Reshaping a minibinder against Hfq

The surface this binder covers on Hfq, an RNA-binding protein from Bacillota, takes in a helix near the N-terminus, a strand near the C-terminus and the loops around them. The binder has 90 residues, and its first strand pairs with that target strand through backbone hydrogen bonds. Every structure and every verdict on binding here comes from computation, not measurement.

Target sequence: MKQNISLQDVFLNKSRKDGIGITIFLVNGYQIKGQVKGFDNYTIILESEGKQQLIYKHAISTIIPVKQIDLDN

Starting binder: SLSEKAKVFELKGPYVIMFRIKESKADRLVERFEELKKEFPSIKAILVEDAEDDPNYRLVFLIAKDVKEEEYEELIKKAVKIFLEVRAEN

The predicted pose of the binder on its target:
């Protein structure tokens, strides 16, 4: 590919598009769970229980998708 | 059957875990993850990317495929433990 493709963007976009939740671990050890509603180069918008949070990427230590359980495939 | 179609969360494609770490520690983290890959054949790739928001940071990805449910939890726990150890090194 001629352009740098951000793996983080691909990962976040698949999570948002497929409705797959993620757990974001912050550098201070706090964790936030929710669904990706949007993101840019610096931030992620996560929705949980009808509330949206803006999370700065520099505060993130780890992102883990929720375990997938596929009972019909 | 409706009873078989319980609502579940789905993750399509490979399982991906992303770690954000200082550039100076990224090589060490990759080294430790290569050791972990020998223990967990389901880990198919370890990839590194510059953090777009801060050039002093790297993103390290573990890509796993065909992971059993029990294996996935153990893999995550060990990967996070390794990450925290590397991040805490002087």

Each mutant is made from the best design so far, the incumbent, and compared with it. Replacements are always in the binder.

1. Problem: What does R20N, in the first strand, do? Solution: The mutant ranks worse. Binder R20 hydrogen-bonds to the backbone of target K57, lies against H58, I60 and S61, and pairs backbones with S61. Asparagine is probably too short to span this patch, and the binder can no longer be placed reliably.

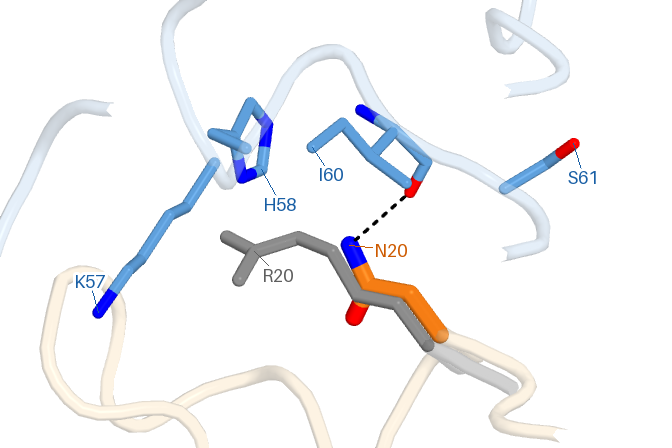
R20N beside target K57, H58, I60 and S61, with the old side chain gray, the new one orange and target residues blue. Throughout, dashed lines are the polar contacts of just the one model drawn; the text counts only contacts that most of the models share.

2. Problem: How does K5Y/R20T fare? Solution: The predicted effect is strongly negative, and no dependable complex emerges. Binder K5, in the first helix, has no steady target contact, so losing the arginine is the likelier cause, though the replacements are not separated.

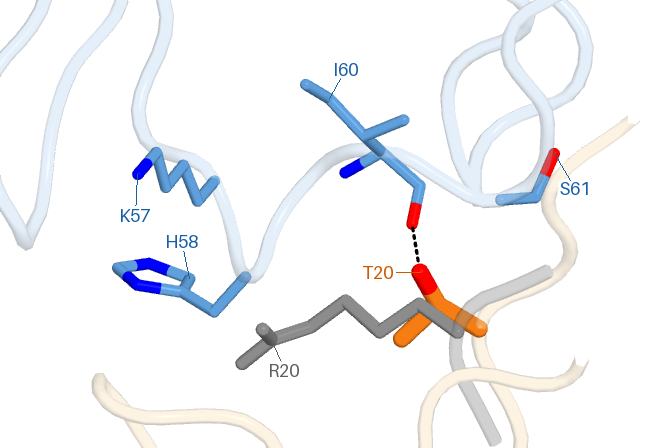
R20T with target K57, H58, I60 and S61.

3. Problem: What happens with R20N/R87K? Solution: It ranks far worse, with no trustworthy placement. Binder R87, in the third helix, only grazes target V27 and S61. The drop exceeds that of R20N alone, suggesting that lysine adds a cost here despite keeping the charge.

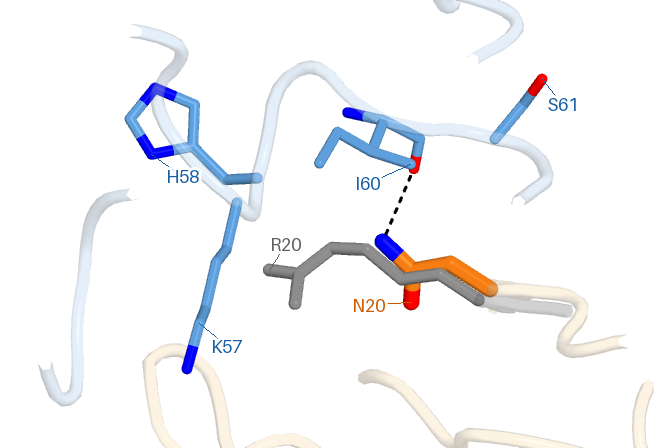
R20N near target K57, H58, I60 and S61.

4. Problem: What follows from V16E/R20W, both in the first strand? Solution: Predicted affinity falls sharply, and the binding mode becomes uncertain. Binder V16 rests against target F11, a nonpolar neighbor ill suited to glutamate, while tryptophan puts a rigid ring in place of the flexible arginine. Either could be responsible.

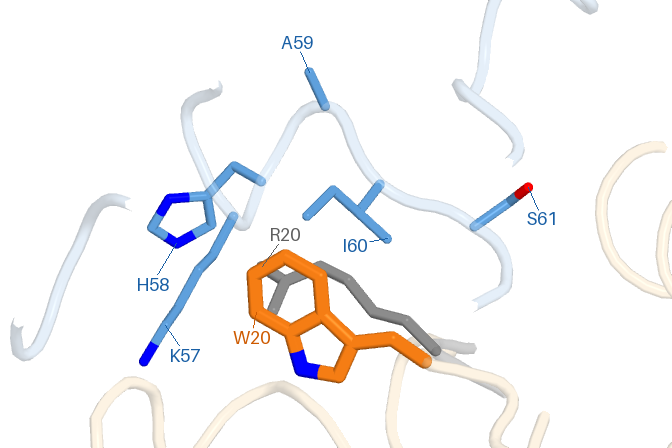
R20W with target K57, H58, A59, I60 and S61.

5. Problem: And R20W by itself? Solution: It is predicted to be very damaging, again without a reliable complex, so this replacement needs no partner to cause a large drop. Bulk apparently cannot substitute for arginine's reach and its hydrogen bond to the backbone of target K57.

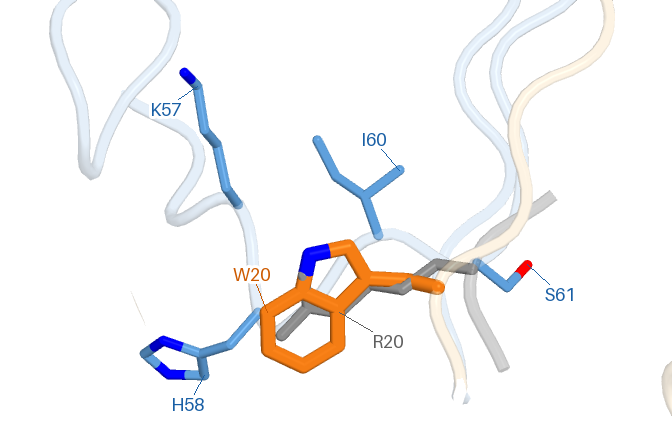
R20W beside target K57, H58, I60 and S61.

6. Problem: How does A6W/M18T compare? Solution: It ranks worse, and its position on the target is unresolved. Binder A6 has no steady contact, whereas M18 pairs backbones with target I63 and nestles against Q8 and I63. Short, polar threonine may fill that space poorly, though the new tryptophan could also matter.

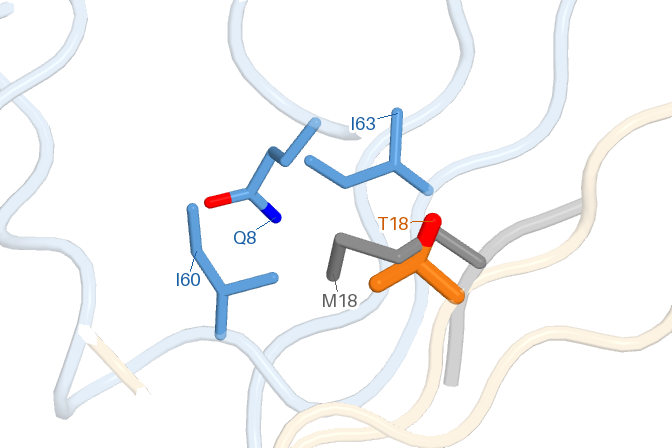
M18T with target Q8, I60 and I63.

7. Problem: What comes of D53E/Y57F, in a loop and the third strand? Solution: Predicted affinity rises, and this mutant becomes the incumbent. Binder D53 touches target Y42; the longer E53 also reaches target K57, and the binder shifts. Bringing a carboxylate toward lysine plausibly helps. Binder residue 57 makes no steady contact in either form, but its contribution cannot be excluded. Both replacements carry forward.

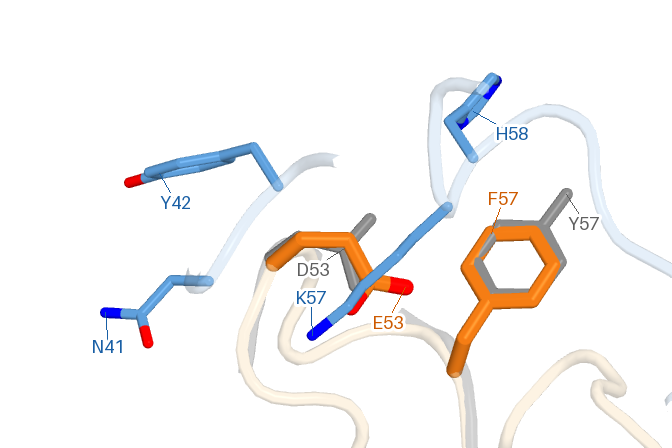
D53E/Y57F with target N41, Y42, K57 and H58.

8. Problem: What is the effect of I17T/F83L? Solution: The pair is predicted to be harmful. Binder residue 17 brushes target T62, I63 and I64 before and after. In the third helix, binder F83 sits against target S61, while leucine only skims S61 and T62. Looser packing may be the cost, and a new hydrogen bond from binder R87 to target S61 does not make up the difference.

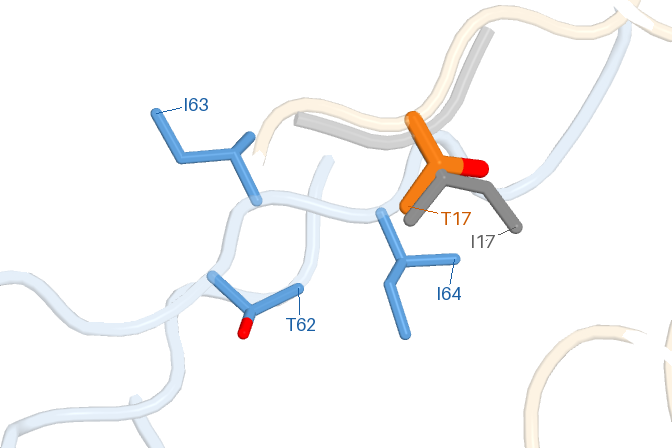
I17T beside target T62, I63 and I64.

9. Problem: Where does E10L/F61K rank? Solution: Far worse than the incumbent, with no credible docking. Binder E10 hardly meets target Q68, but F61, in the third strand, presses against target L7 and Q8. Trading that ring for a charge beside a leucine is the more probable culprit.

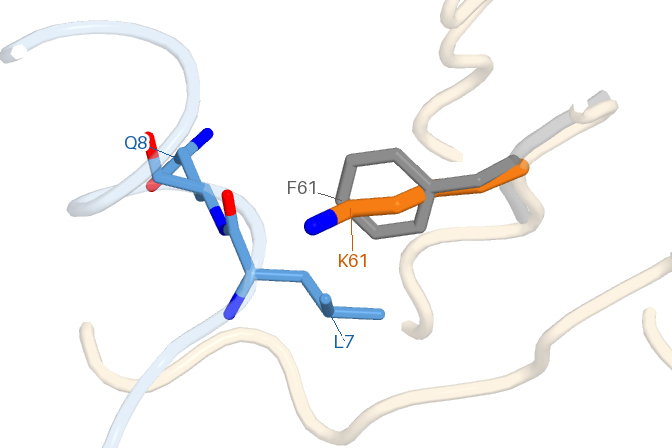
F61K, laid onto the earlier design's pose, with target L7 and Q8.

10. Problem: What does R20Q do? Solution: Predicted affinity drops steeply, and no placement is convincing. In the incumbent, binder R20 hydrogen-bonds to the backbones of target K57 and H58. Glutamine can donate hydrogen bonds too, but is shorter and neutral, suggesting that reach, charge or both matter.

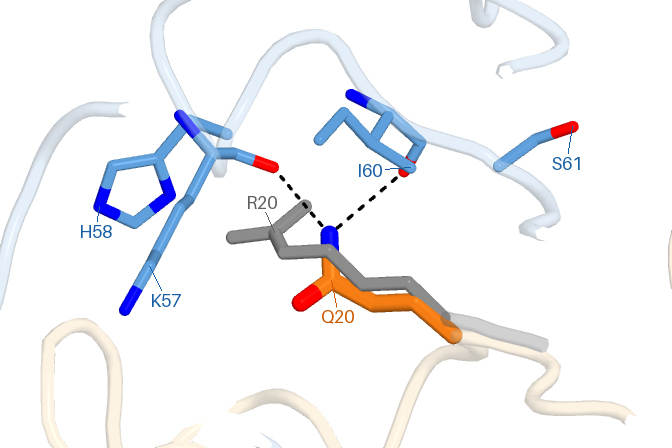
R20Q with target K57, H58, I60 and S61.

11. Problem: How does I17M/E53V turn out? Solution: The predicted effect is negative. The binder shifts, with its M17 settling against target I64 and its L11 against target I20. However, binder V53 keeps target Y42 while losing K57, and binder E49 loses its hydrogen bond to target S6. These polar losses may outweigh the added packing.

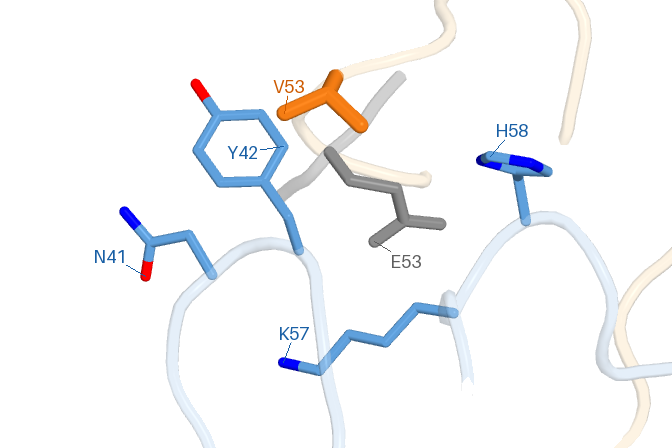
E53V near target N41, Y42, K57 and H58.

12. Problem: What about E53Q? Solution: This mutant ranks worse. Glutamine stays against target Y42 and even hydrogen-bonds to it, but no longer contacts target K57. Since the size hardly changes, glutamate's negative charge seems to be what counts.

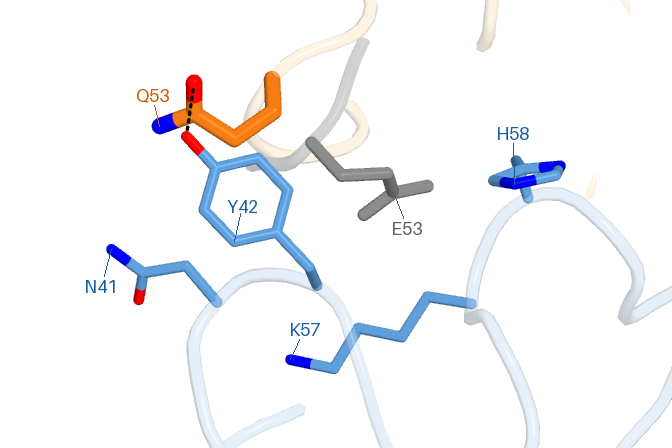
E53Q with target N41, Y42, K57 and H58.

13. Problem: What results from Y15M, in the first strand? Solution: Predicted affinity falls. Binder Y15 lies against target Q68, and with methionine the complex cannot be modelled with confidence. A flat ring with a hydroxyl may suit glutamine's amide better than a flexible, nonpolar chain.

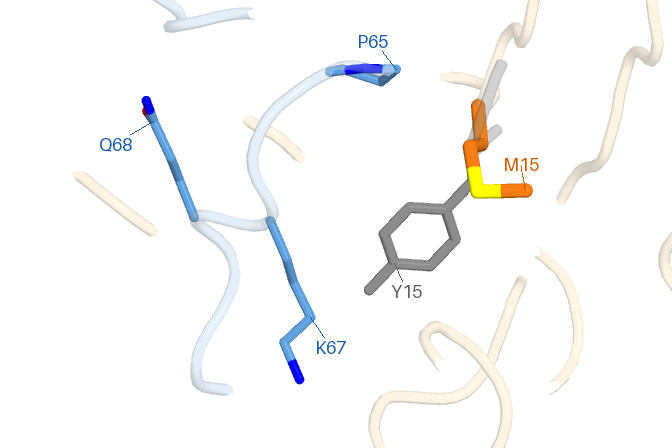
Y15M beside target P65, K67 and Q68.

14. Problem: How does the loop replacement E52T fare? Solution: It is predicted to be tolerated, ranking about the same, and the incumbent stays. Threonine removes a negative charge close to target D9 and hydrogen-bonds to the backbone of target N41. As the binder shifts, its E53 gains target H58 but its M18 loses target Q8, so gains and losses may cancel.

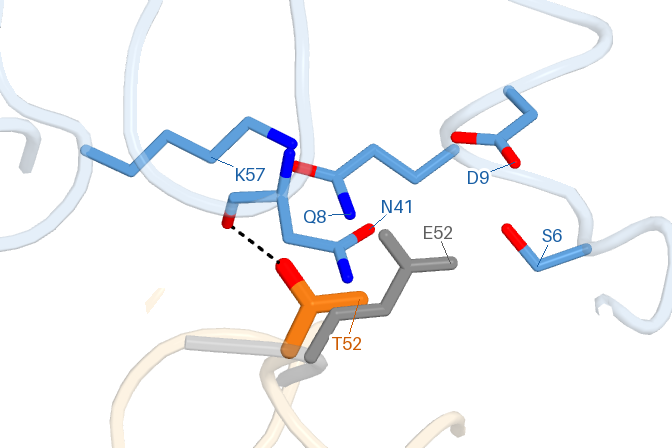
E52T with target S6, Q8, D9, N41 and K57.

15. Problem: What happens with Y15L/I46T? Solution: The pair is predicted to be very harmful, leaving the binding mode in doubt. Binder I46, in the second strand, has no steady target contact, while leucine removes the ring beside target Q68. That loss would fit the Y15M result, though threonine might also disturb the binder's fold.

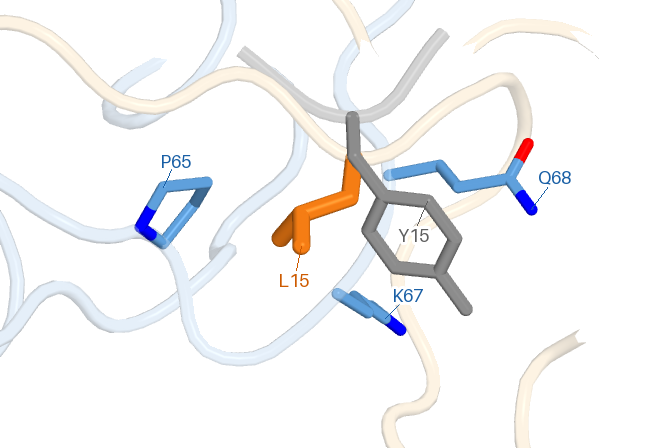
Y15L, laid onto the earlier design's pose, with target P65, K67 and Q68.

16. Problem: What does E49T, in the second strand, do? Solution: It ranks far worse and yields no dependable complex. Binder E49 hydrogen-bonds to target S6 and the backbone of L7 and Q8, where the target's helix begins. A carboxylate suits the exposed amides at the start of a helix, and short, neutral threonine probably cannot cap them.

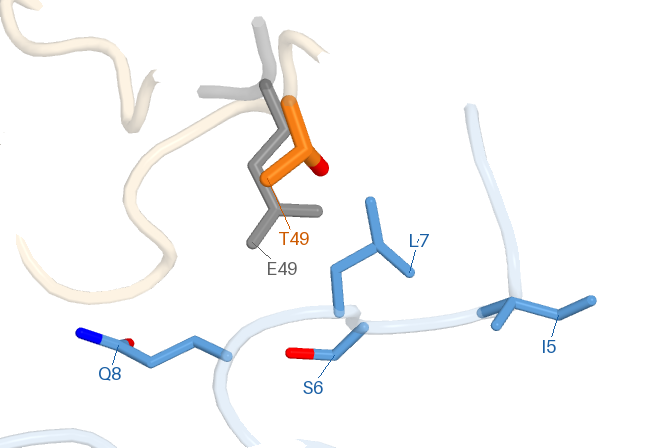
E49T beside target I5, S6, L7 and Q8.

17. Problem: How does V16M/D54Q compare? Solution: Its predicted effect is negative. Methionine keeps target F11 but exchanges L71 for L7. In the loop, binder Q54 gains target H58, while binder R20 loses its packing there and gains a hydrogen bond to the backbone of target I60. Binder E52 also moves clear of target D9. These mixed changes do not clearly explain the result.

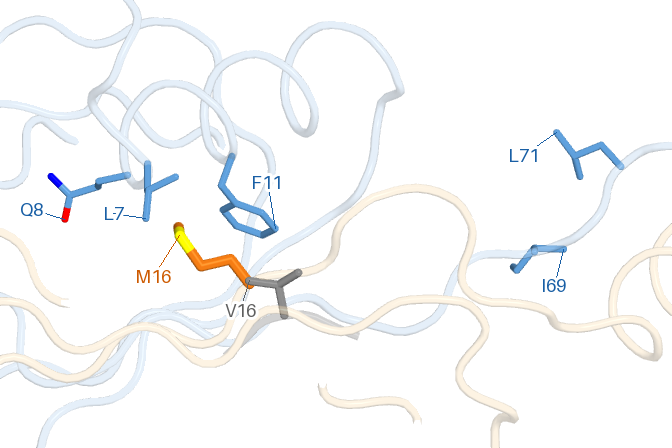
V16M with target L7, Q8, F11, I69 and L71.

18. Problem: What follows from E49S/E53Y? Solution: Predicted affinity falls a long way, and the binder has no reliable placement. The mutant removes both the carboxylate capping the target's helix and the one beside target K57. Each loss agrees with an earlier single replacement, but their shares here are unknown.

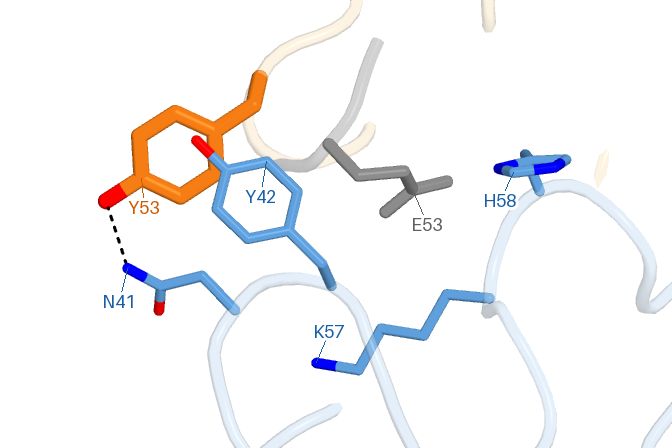
E53Y near target N41, Y42, K57 and H58.

19. Problem: What is the effect of G13A, in the loop before the first strand? Solution: It is predicted to be highly advantageous and gives the new incumbent. Glycine only brushes target Q68; alanine rests against it, and its backbone hydrogen-bonds to target D70. In the first helix, binder K5 gains a hydrogen bond to the backbone of target I5, and binder F9 meets target L7 and V10. Alanine may stiffen the loop and thereby help seat the helix.

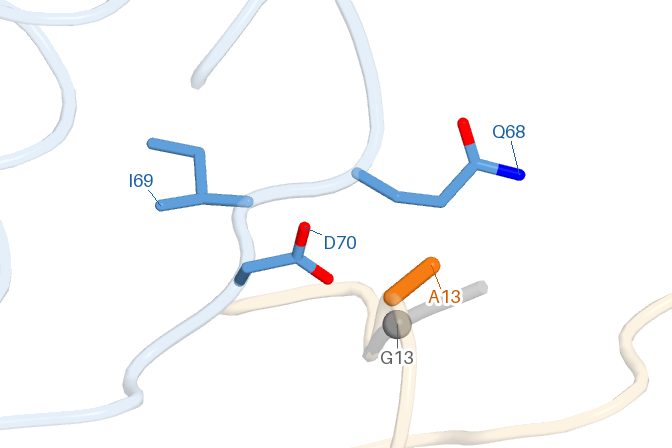
G13A with target Q68, I69 and D70.

The best design overall is G13A/D53E/Y57F, which ranks far better than the start and has a confidently predicted interface.

Final binder: SLSEKAKVFELKAPYVIMFRIKESKADRLVERFEELKKEFPSIKAILVEDAEEDPNFRLVFLIAKDVKEEEYEELIKKAVKIFLEVRAEN

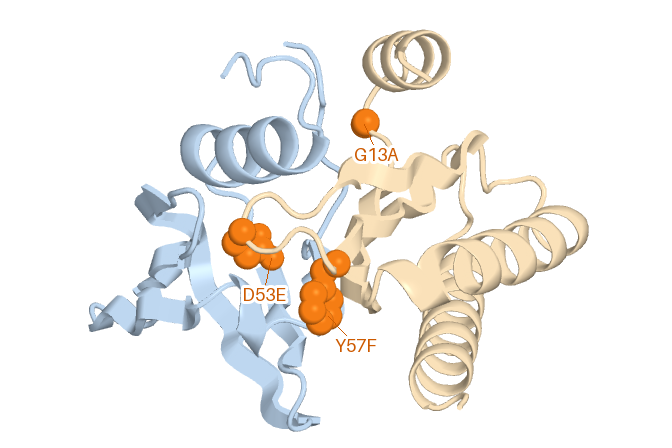
The whole final complex, with the target pale blue, the binder pale orange and side chains that differ from the start as orange spheres.

The predictions favor a binder strand paired with target S61 and I63, flanked by long, charged side chains. They prefer arginine at binder position 20, reaching the backbone of target K57; glutamate at binder 49, capping the helix at target L7 and Q8; and glutamate at binder 53, beside target Y42 and K57. Facing the target's C-terminal loop, they favor alanine over glycine at binder 13, and tyrosine at 15.

Nonpolar binder residues V16, M18, F61 and F83 also appear worth keeping, although that evidence comes only from paired replacements, while binder position 52 accepts threonine. The predictions argue against shortening or neutralizing the charged anchors, substituting bulk for arginine and, more tentatively, placing charges against target L7 or F11.